Q: What surface does this antibody Fv cover on its target, an acyl carrier protein from a Bacteroidota bacterium?

Target: MISEKEFYKHLIQELGMELNDAERDFNFRSSSLWSSMLALVTIASIDAQYGVLVSSSQMKQAQTLGDLFEIVVQNQG

Starting design: VH: QVQLVQSGAEVKKPGSSVKVSCKASGYTFTSDSINWVRQAPGQGLEWMGEIYPDDGETYYNEKFKAKATITADKSTSTAYMELSSLRSEDTAVYYCARTTPPASRRFEYWGQGTTVTVSS VL: DIQMTQSPSSLSASVGDRVTITCRASQDIEKLVNWYQQKPGKAPKLLIYYADSLESGVPSRFSGSGSGTDFTFTISSLQPEDIATYFCQQYRSKQPTFGGGTKVEIK

Predicted structure:
């Protein structure tokens, strides 16, 4: 079982975004930092840390940190 | 807007088969899975299986694996479920539903349901 | 399979009453639970996802809570149009399962 709050902190740090945005409702796509490169970093970071491979389709549809957390929890064996 | 429109009610004899359709509109058909859920009269809901129309990959509830065959036609944005060797206990309303990305199994959109009645 | 045990199976309440429905999961499902409303002859309608998040367009009198194995769905002030059967559904696993449903009636 992974910590929801630690997941948000970890991912925000990996994306180089502000720690104050480490919350469920934060829309990472609305950030001026967001790019196709950060999408790849996000997928790689989640795979490395949690062993869950987020598909490109899932990544394209995810908008908030909460969306990513639900994918990870649902797919952890 | 997103719509899932199902084929009409069917009355079938035991031993026959039925194919229920679910036509999707208002979104990119290949972006989400289509799921099938049954509800026997006066009963709760049971997930039967799903198809990802993009690559045709299917996943079934083991309970229904020998009963149901789920397919999709990308050119018509239509999913199908065929039920074989019908028995009276297959009498139910069958729904198609679209999962709400990005997490699977949040069913935001449902078809209106197709009643299948199996009687001798 | 993760079993969802829902209670009560039915209830009657007056307009304006607070209504509470519970679901218990057979194992820890975190907050991966949805709540649906189903009116007679109609498809289910998603009301609550992720235990406590309100679906767009759903009235605020509906709410959910819980984590782990015990989940609660509440209608803060029952309205006549809320006559329906309500279902919980876990989505922790890729094979979702539903609670047995709670029929809500106006007395």
């Amino acid at each position: 079982m992974i910590s929801e709050k630690e997941f948000y902190k970890h991912l925000i740090q990996e994306l180089g975004m502000e720690l104050n945005d480490a919350e469920r409702d934060f829309n990472f796509r609305s950030s001026s930092l967001w790019s196709s490169m950060l999408a790849l970093v996000t997928i790689a970071s989640i795979d490395a840390q949690y062993g869950v491979l987020v598909s490109s389709s899932q990544m394209k549809q995810a908008q908030t940190l909460g969306d990513l957390f639900e994918i990870v929890v649902q797919n952890q064996g | 807007q997103v719509q899932l429109v199902q084929s009409g009610a069917e009355v079938k004899k035991p031993g026959s088969s039925v194919k229920v359709s679910c036509k999707a509109s208002g979104y990119t058909f290949t972006s989400d899975s289509i799921n099938w859920v049954r509800q026997a009269p006066g009963q709760g809901l049971e997930w039967m299986g799903e198809i990802y129309p993009d690559d045709g990959e299917t996943y079934y509830n083991e309970k229904f694996k020998a009963k149901a065959t789920i397919t999709a036609d990308k050119s018509t944005s239509t999913a199908y479920m065929e039920l074989s060797s019908l028995r009276s206990e297959d009498t139910a309303v069958y729904y198609c539903a679209r999962t709400t990305p990005p997490a699977s199994r949040r069913f935001e959109y449902w078809g209106q349901g197709t009643t299948v009645t199996v009687s001798s | 399979d993760i079993q969802m045990t829902q209670s009560p199976s039915s209830l009657s309440a007056s307009v304006g009453d607070r209504v509470t429905i519970t679901c218990r999961a057979s194992q820890d499902i975190e907050k991966l639970v949805n709540w649906y409303q189903q009116k007679p002859g109609k498809a289910p309608k998603l009301l609550i996802y992720y235990a406590d998040s309100l679906e767009s367009g759903v009235p605020s009198r509906f709410s959910g809570s819980g984590s782990g194995t015990d989940f609660t769905f509440t209608i803060s002030s029952l309205q006549p149009e809320d006559i329906a059967t309500y279902f919980c559904q876990q989505y922790r696993s890729k094979q979702p399962t539903f609670g047995g449903g709670t029929k809500v009636e106006i007395k």

A: It covers the C-terminal helical stretch around Asp67, Glu70, Val73 and Gln74, plus Met1, Glu4, Arg24 and Gln61. All structures and binding changes here are computed, with none measured experimentally. Numbering is sequential along each chain. Binder residues are marked heavy-chain or light-chain, and unmarked ones are the target's.

Q: How does the first trial, light-chain Tyr49Val with Tyr50Asn, fare?

A: Light-chain Tyr49 has no steady contact, while light-chain Tyr50 hydrogen-bonds to Glu4 and rests against Glu4, Arg24 and Glu70. The pair ranks worse than the start, which remains the incumbent, or best design so far. No reliable pose emerges, perhaps because asparagine cannot span the ring's patch.

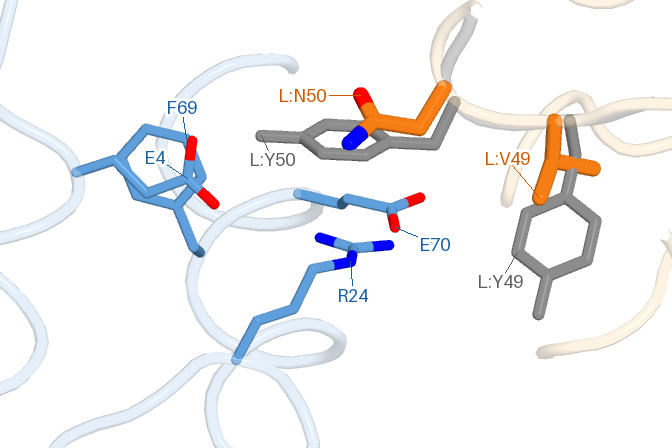
Light-chain Tyr49Val and Tyr50Asn overlaid on the earlier pose near Glu4, Arg24 and Glu70, with old side chains gray, new ones orange and target residues blue. Throughout, dashed lines are the polar contacts of just the one model drawn; the discussion ignores those that don't recur across predictions.

Q: What about heavy-chain Ser31Ala with Ala103Arg?

A: The serine makes a backbone hydrogen bond with Gln61, and the alanine grazes Ile71 and Gln74. The variant is inferior by the score. Its placement is uncertain; arginine may be too long here.

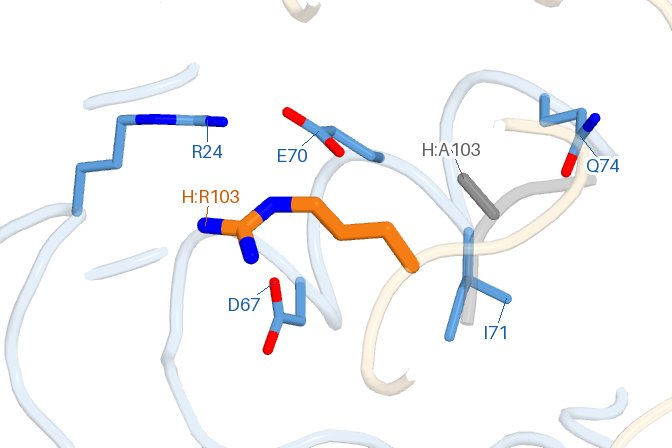
Heavy-chain Ala103Arg near Asp67, Glu70, Ile71 and Gln74.

Q: And heavy-chain Ser31Thr with light-chain Leu32Phe?

A: The serine bonds to Gln61, and the leucine lies against Val73. Binding is predicted to weaken. No dependable pose shows why, though phenylalanine could crowd the helix.

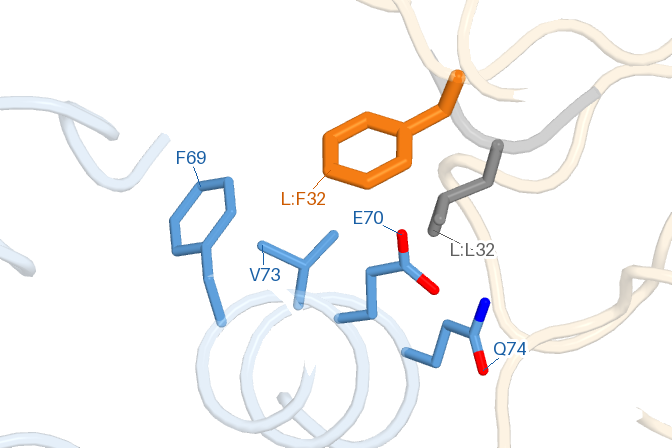
Light-chain Leu32Phe beside Glu70, Val73 and Gln74.

Q: What do light-chain Tyr91Val and Arg92Asn do?

A: The tyrosine hydrogen-bonds to Glu70 and has a backbone bond with Gln74; the arginine rests on Val73 and bonds to its backbone. This trial ranks worse, without a trustworthy pose. Both replacements are shorter, and valine has no hydroxyl to offer Glu70.

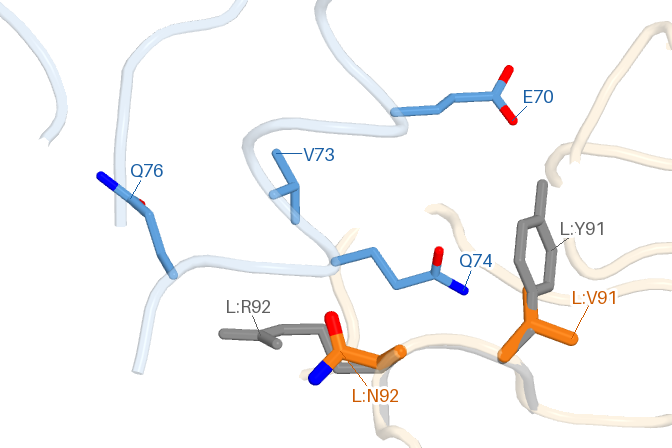
Light-chain Tyr91Val and Arg92Asn overlaid on the earlier pose near Glu70, Val73 and Gln74.

Q: And light-chain Tyr91His with Arg92Lys?

A: The same bonds to Glu70, Val73 and Gln74 are at stake. The pair is inferior by the score, and its pose is unresolved. Keeping a ring and a positive charge seems insufficient, possibly because reach and bonding geometry change.

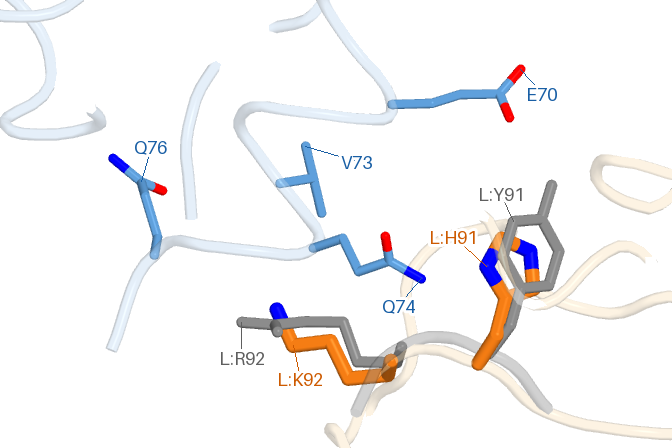
Light-chain Tyr91His and Arg92Lys overlaid on the earlier pose near Glu70, Val73 and Gln74.

Q: What happens with light-chain Tyr50Lys and Tyr91Ser?

A: Both tyrosines meet Glu70, the first also touching Glu4 and Arg24, the second Gln74. The mutations are predicted to weaken binding and leave no clear pose. Lysine could complement the glutamates, but losing both rings may cost more.

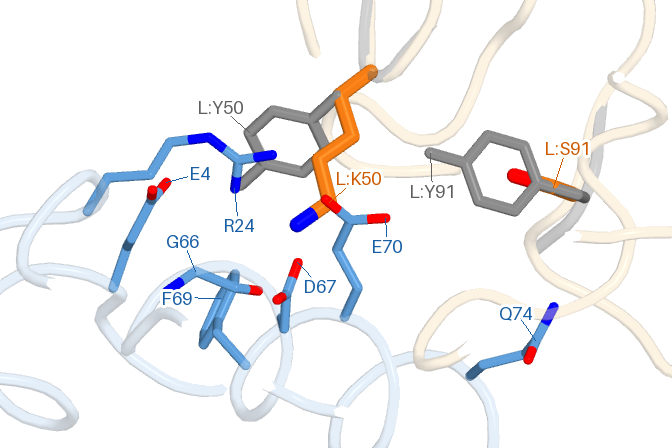
Light-chain Tyr50Lys and Tyr91Ser overlaid on the earlier pose near Glu4, Arg24 and Glu70.

Q: How about heavy-chain Pro102Tyr and Ser104His with light-chain Arg92Asn?

A: The proline sits against Asp67, the serine brushes Gln74, and the arginine holds Val73. The combination ranks worse and cannot be placed reliably. Added bulk, a looser loop or the missing arginine could each be responsible.

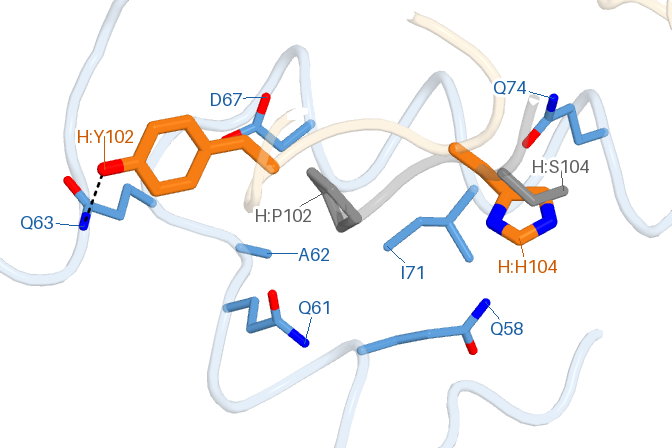
Heavy-chain Pro102Tyr and Ser104His near Gln61, Asp67 and Gln74.

Q: What of heavy-chain Ala103His with light-chain Glu30Tyr and Ser93Leu?

A: The alanine grazes Ile71 and Gln74, the glutamate lies on Met1 and Val73, and the serine skims Gln74. This variant is far superior by the score and becomes the incumbent.

Heavy-chain His103 nestles against Asp67, Glu70 and Ile71, hydrogen-bonds to both acids and the Asp67 backbone, and makes a backbone bond with Gln74. Light-chain Tyr30 covers Met1, Ile2, Phe69 and Val73 and bonds to the Ile2 backbone. Light-chain Leu93 only skims Gln74. A compact donor probably suits the acids, and an aromatic ring the greasy patch, but no mutation is isolated.

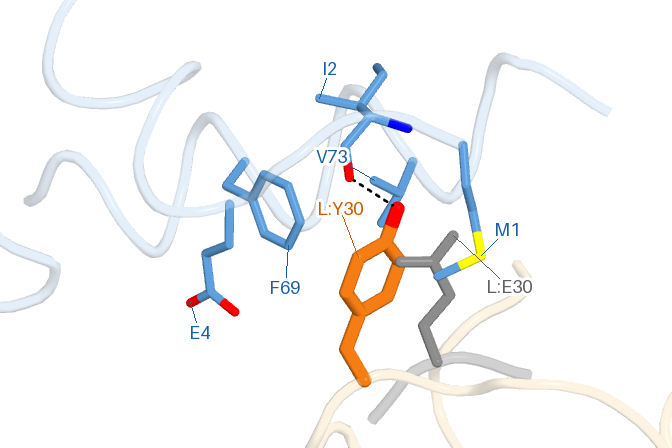
Light-chain Glu30Tyr among Met1, Ile2, Phe69 and Val73.

Q: What follows from heavy-chain Ser31Leu with light-chain Asp28Glu?

A: The serine has its backbone bond with Gln61, and the aspartate touches Met1. Binding is predicted to strengthen, so both mutations carry forward. The leucine makes no lasting contact and the glutamate still touches Met1. Light-chain Tyr50 gains packing on Glu70, while heavy-chain His103 loses a bond to Asp67. These shifts do not clearly explain the gain.

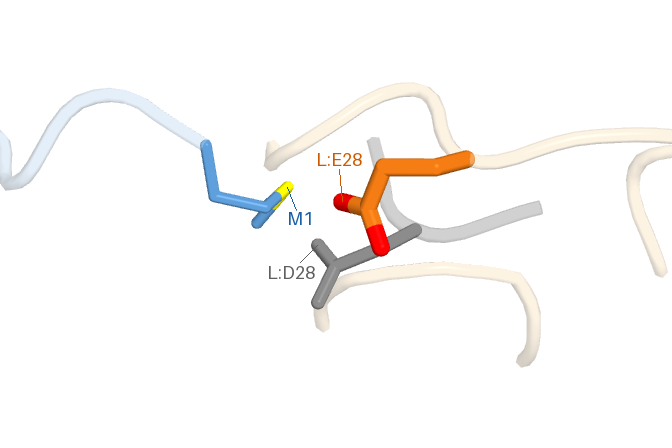
Light-chain Asp28Glu beside Met1.

Q: And heavy-chain Leu31Ser with Glu108Leu?

A: Neither old residue steadily touches the target. The pair ranks far worse. The serine regains its Gln61 bond and the new leucine stays out of contact, but Glu70 loses its bonds to heavy-chain His103 and light-chain Tyr91 and its packing with light-chain Tyr50. An indirect shift of the loops may be the cause.

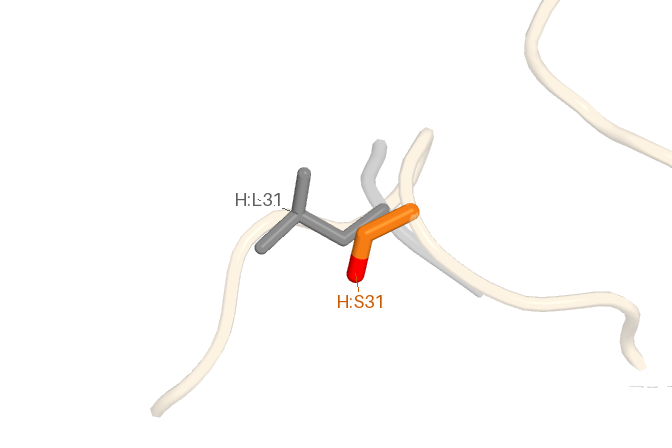
Heavy-chain Leu31Ser, with no target residue close enough to draw.

Q: How do heavy-chain His103Tyr and light-chain Tyr30Phe compare?

A: The histidine engages Asp67, Glu70, Ile71 and Gln74; the tyrosine covers the Met1 patch and bonds to the Ile2 backbone. Predicted binding weakens greatly, with no credible pose. The larger ring may not fit against the helix, and phenylalanine lacks a hydrogen-bonding hydroxyl.

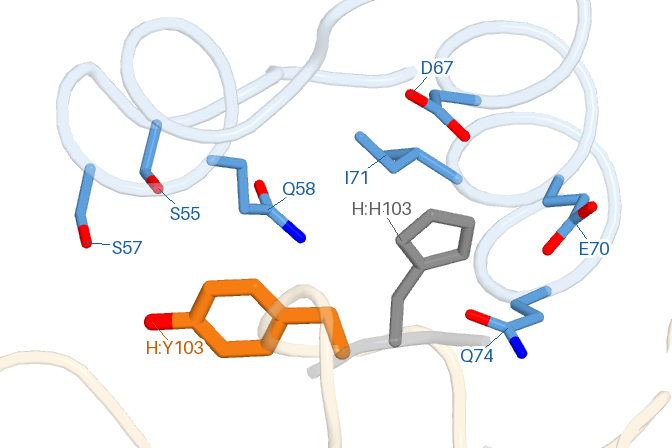
Heavy-chain His103Tyr near Asp67, Glu70, Ile71 and Gln74.

Q: What about heavy-chain Ser104Ala with light-chain Tyr50Val and Arg92Lys?

A: The serine brushes Glu70, the tyrosine spans Glu4, Arg24 and Glu70, and the arginine holds Val73. By the score, this is far inferior. The pose is uncertain, but losing the tyrosine's Glu4 bond or the arginine's geometry seems likelier to matter than trimming the serine.

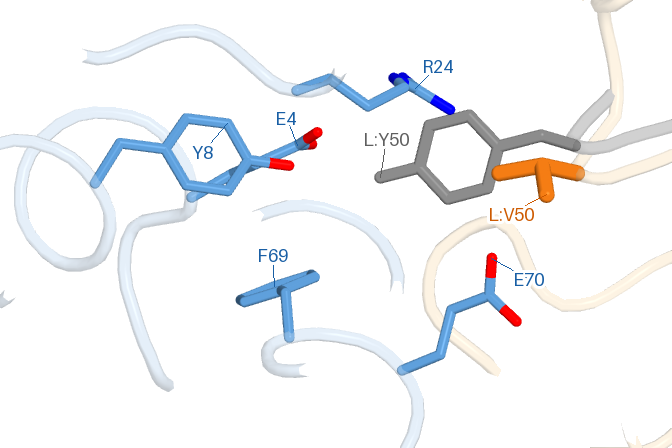
Light-chain Tyr50Val near Glu4, Arg24 and Glu70.

Q: And heavy-chain Leu31Ser with Thr99Ala?

A: Both old residues lack steady target contacts. The pair ranks better and becomes the incumbent. Neither replacement gains a contact, so the interface offers no explanation. Since the serine is tolerated here, heavy-chain Glu108Leu looks the likelier cause of the earlier drop.

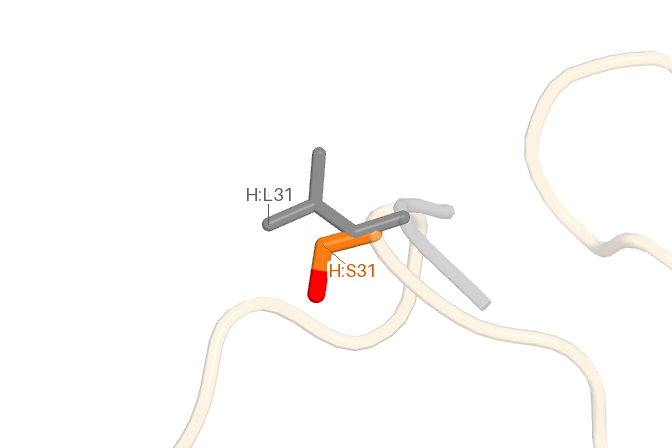
Heavy-chain Leu31Ser, with no target residue near enough to show.

Q: What comes of heavy-chain His103Tyr with light-chain Tyr30Lys and Arg92Lys?

A: The histidine bonds to Glu70 and Gln74, the tyrosine covers Met1, Phe69 and Val73, and the arginine now bonds to the backbones of Val73 and Gly77. The trial ranks far worse and yields no convincing pose. Lysine probably suits the hydrophobic patch poorly, though all three changes disturb contacts.

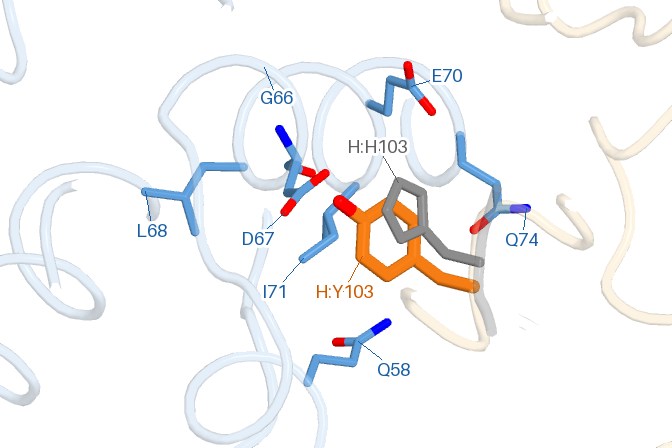
Heavy-chain His103Tyr near Gln58, Asp67, Glu70 and Ile71.

Q: How about light-chain Leu32Gln with Leu93Lys?

A: The first leucine now rests on Glu70, and the second skims Gln74 and Gly77. They are predicted to weaken binding sharply, leaving the pose in doubt. Polar replacements may spoil the packing beside the helix.

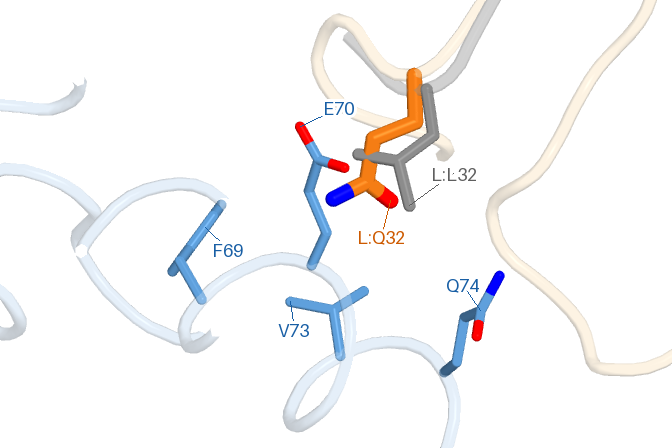
Light-chain Leu32Gln overlaid on the earlier pose near Glu70, Val73 and Gln74.

Q: And light-chain Tyr50Leu with Lys94Leu?

A: The tyrosine bonds to Glu4 and lies on Arg24 and Glu70; the lysine grazes Gln58 and Gln74. The result is far inferior by the score.

Light-chain Leu50 keeps that packing and adds a backbone bond with Arg24, but loses Glu4, while light-chain Leu94 makes no steady contact. Salt bridges form from heavy-chain Arg106 to Asp67 and light-chain Asp52 to Arg24. However, light-chain Lys31 nears the like-charged Arg24, and light-chain Tyr30 loses its Ile2 bond. The new bridges apparently cannot compensate.

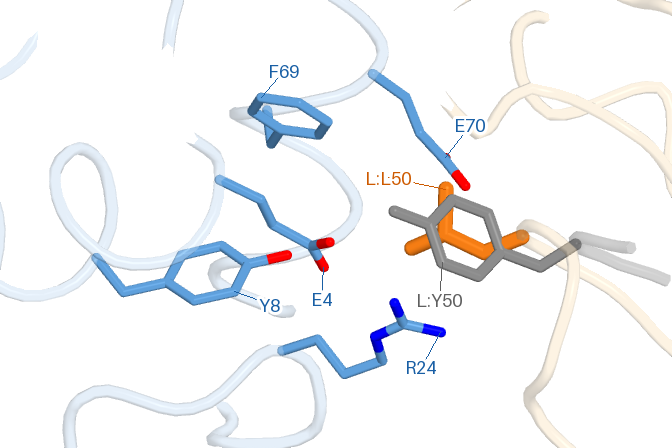
Light-chain Tyr50Leu near Glu4, Arg24 and Glu70.

Q: What do heavy-chain His103Arg and light-chain Leu32Met do?

A: The histidine engages Asp67, Glu70, Ile71 and Gln74, and the leucine rests on Glu70. The pair ranks far worse. The methionine touches Glu70, Val73 and Gln74, but the arginine meets only Gln58. This suggests that fit matters more than positive charge beside these acids.

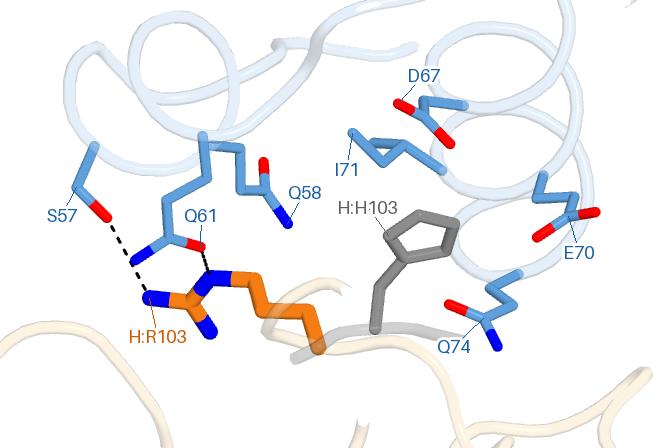
Heavy-chain His103Arg near Gln58, Asp67 and Glu70.

Q: Which design is best overall?

A: The incumbent from trial 13 ranks far better than the start, with a confidently predicted interface. It carries heavy-chain Thr99Ala and Ala103His, and light-chain Asp28Glu, Glu30Tyr and Ser93Leu.

Final design: VH: QVQLVQSGAEVKKPGSSVKVSCKASGYTFTSDSINWVRQAPGQGLEWMGEIYPDDGETYYNEKFKAKATITADKSTSTAYMELSSLRSEDTAVYYCARATPPHSRRFEYWGQGTTVTVSS VL: DIQMTQSPSSLSASVGDRVTITCRASQEIYKLVNWYQQKPGKAPKLLIYYADSLESGVPSRFSGSGSGTDFTFTISSLQPEDIATYFCQQYRLKQPTFGGGTKVEIK

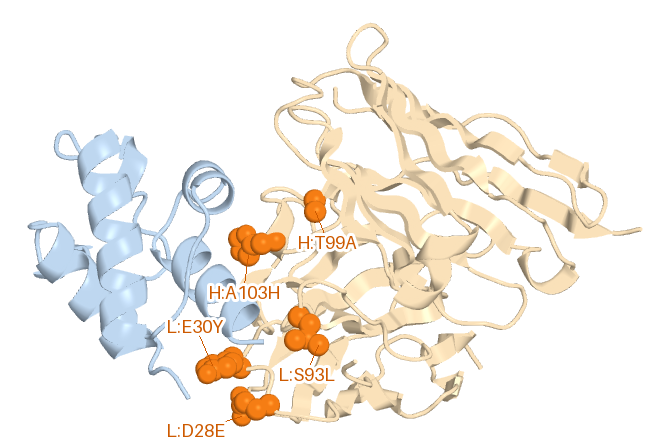
The whole final complex, with the target pale blue, the binder pale orange and side chains that differ from the start as orange spheres.

Q: What does this target want from a binder?

A: The predictions favor compact hydrogen-bond donors and close packing around Glu70, supplied by heavy-chain His103 and light-chain Tyr91, with light-chain Leu32 alongside. They favor a hydroxyl-bearing ring at light-chain 30, covering Met1, Phe69 and Val73 while bonding to the Ile2 backbone, and another at light-chain 50, reaching Glu4. Light-chain 92 appears to need arginine for the Val73 and Gly77 backbones.

Because mutations come in groups, individual preferences remain inferences. The predictions argue against arginine or tyrosine at heavy-chain 103, replacing those light-chain tyrosines, swapping light-chain Arg92 for lysine or asparagine, and assuming that a residue without target contacts, such as heavy-chain Glu108, is free to change.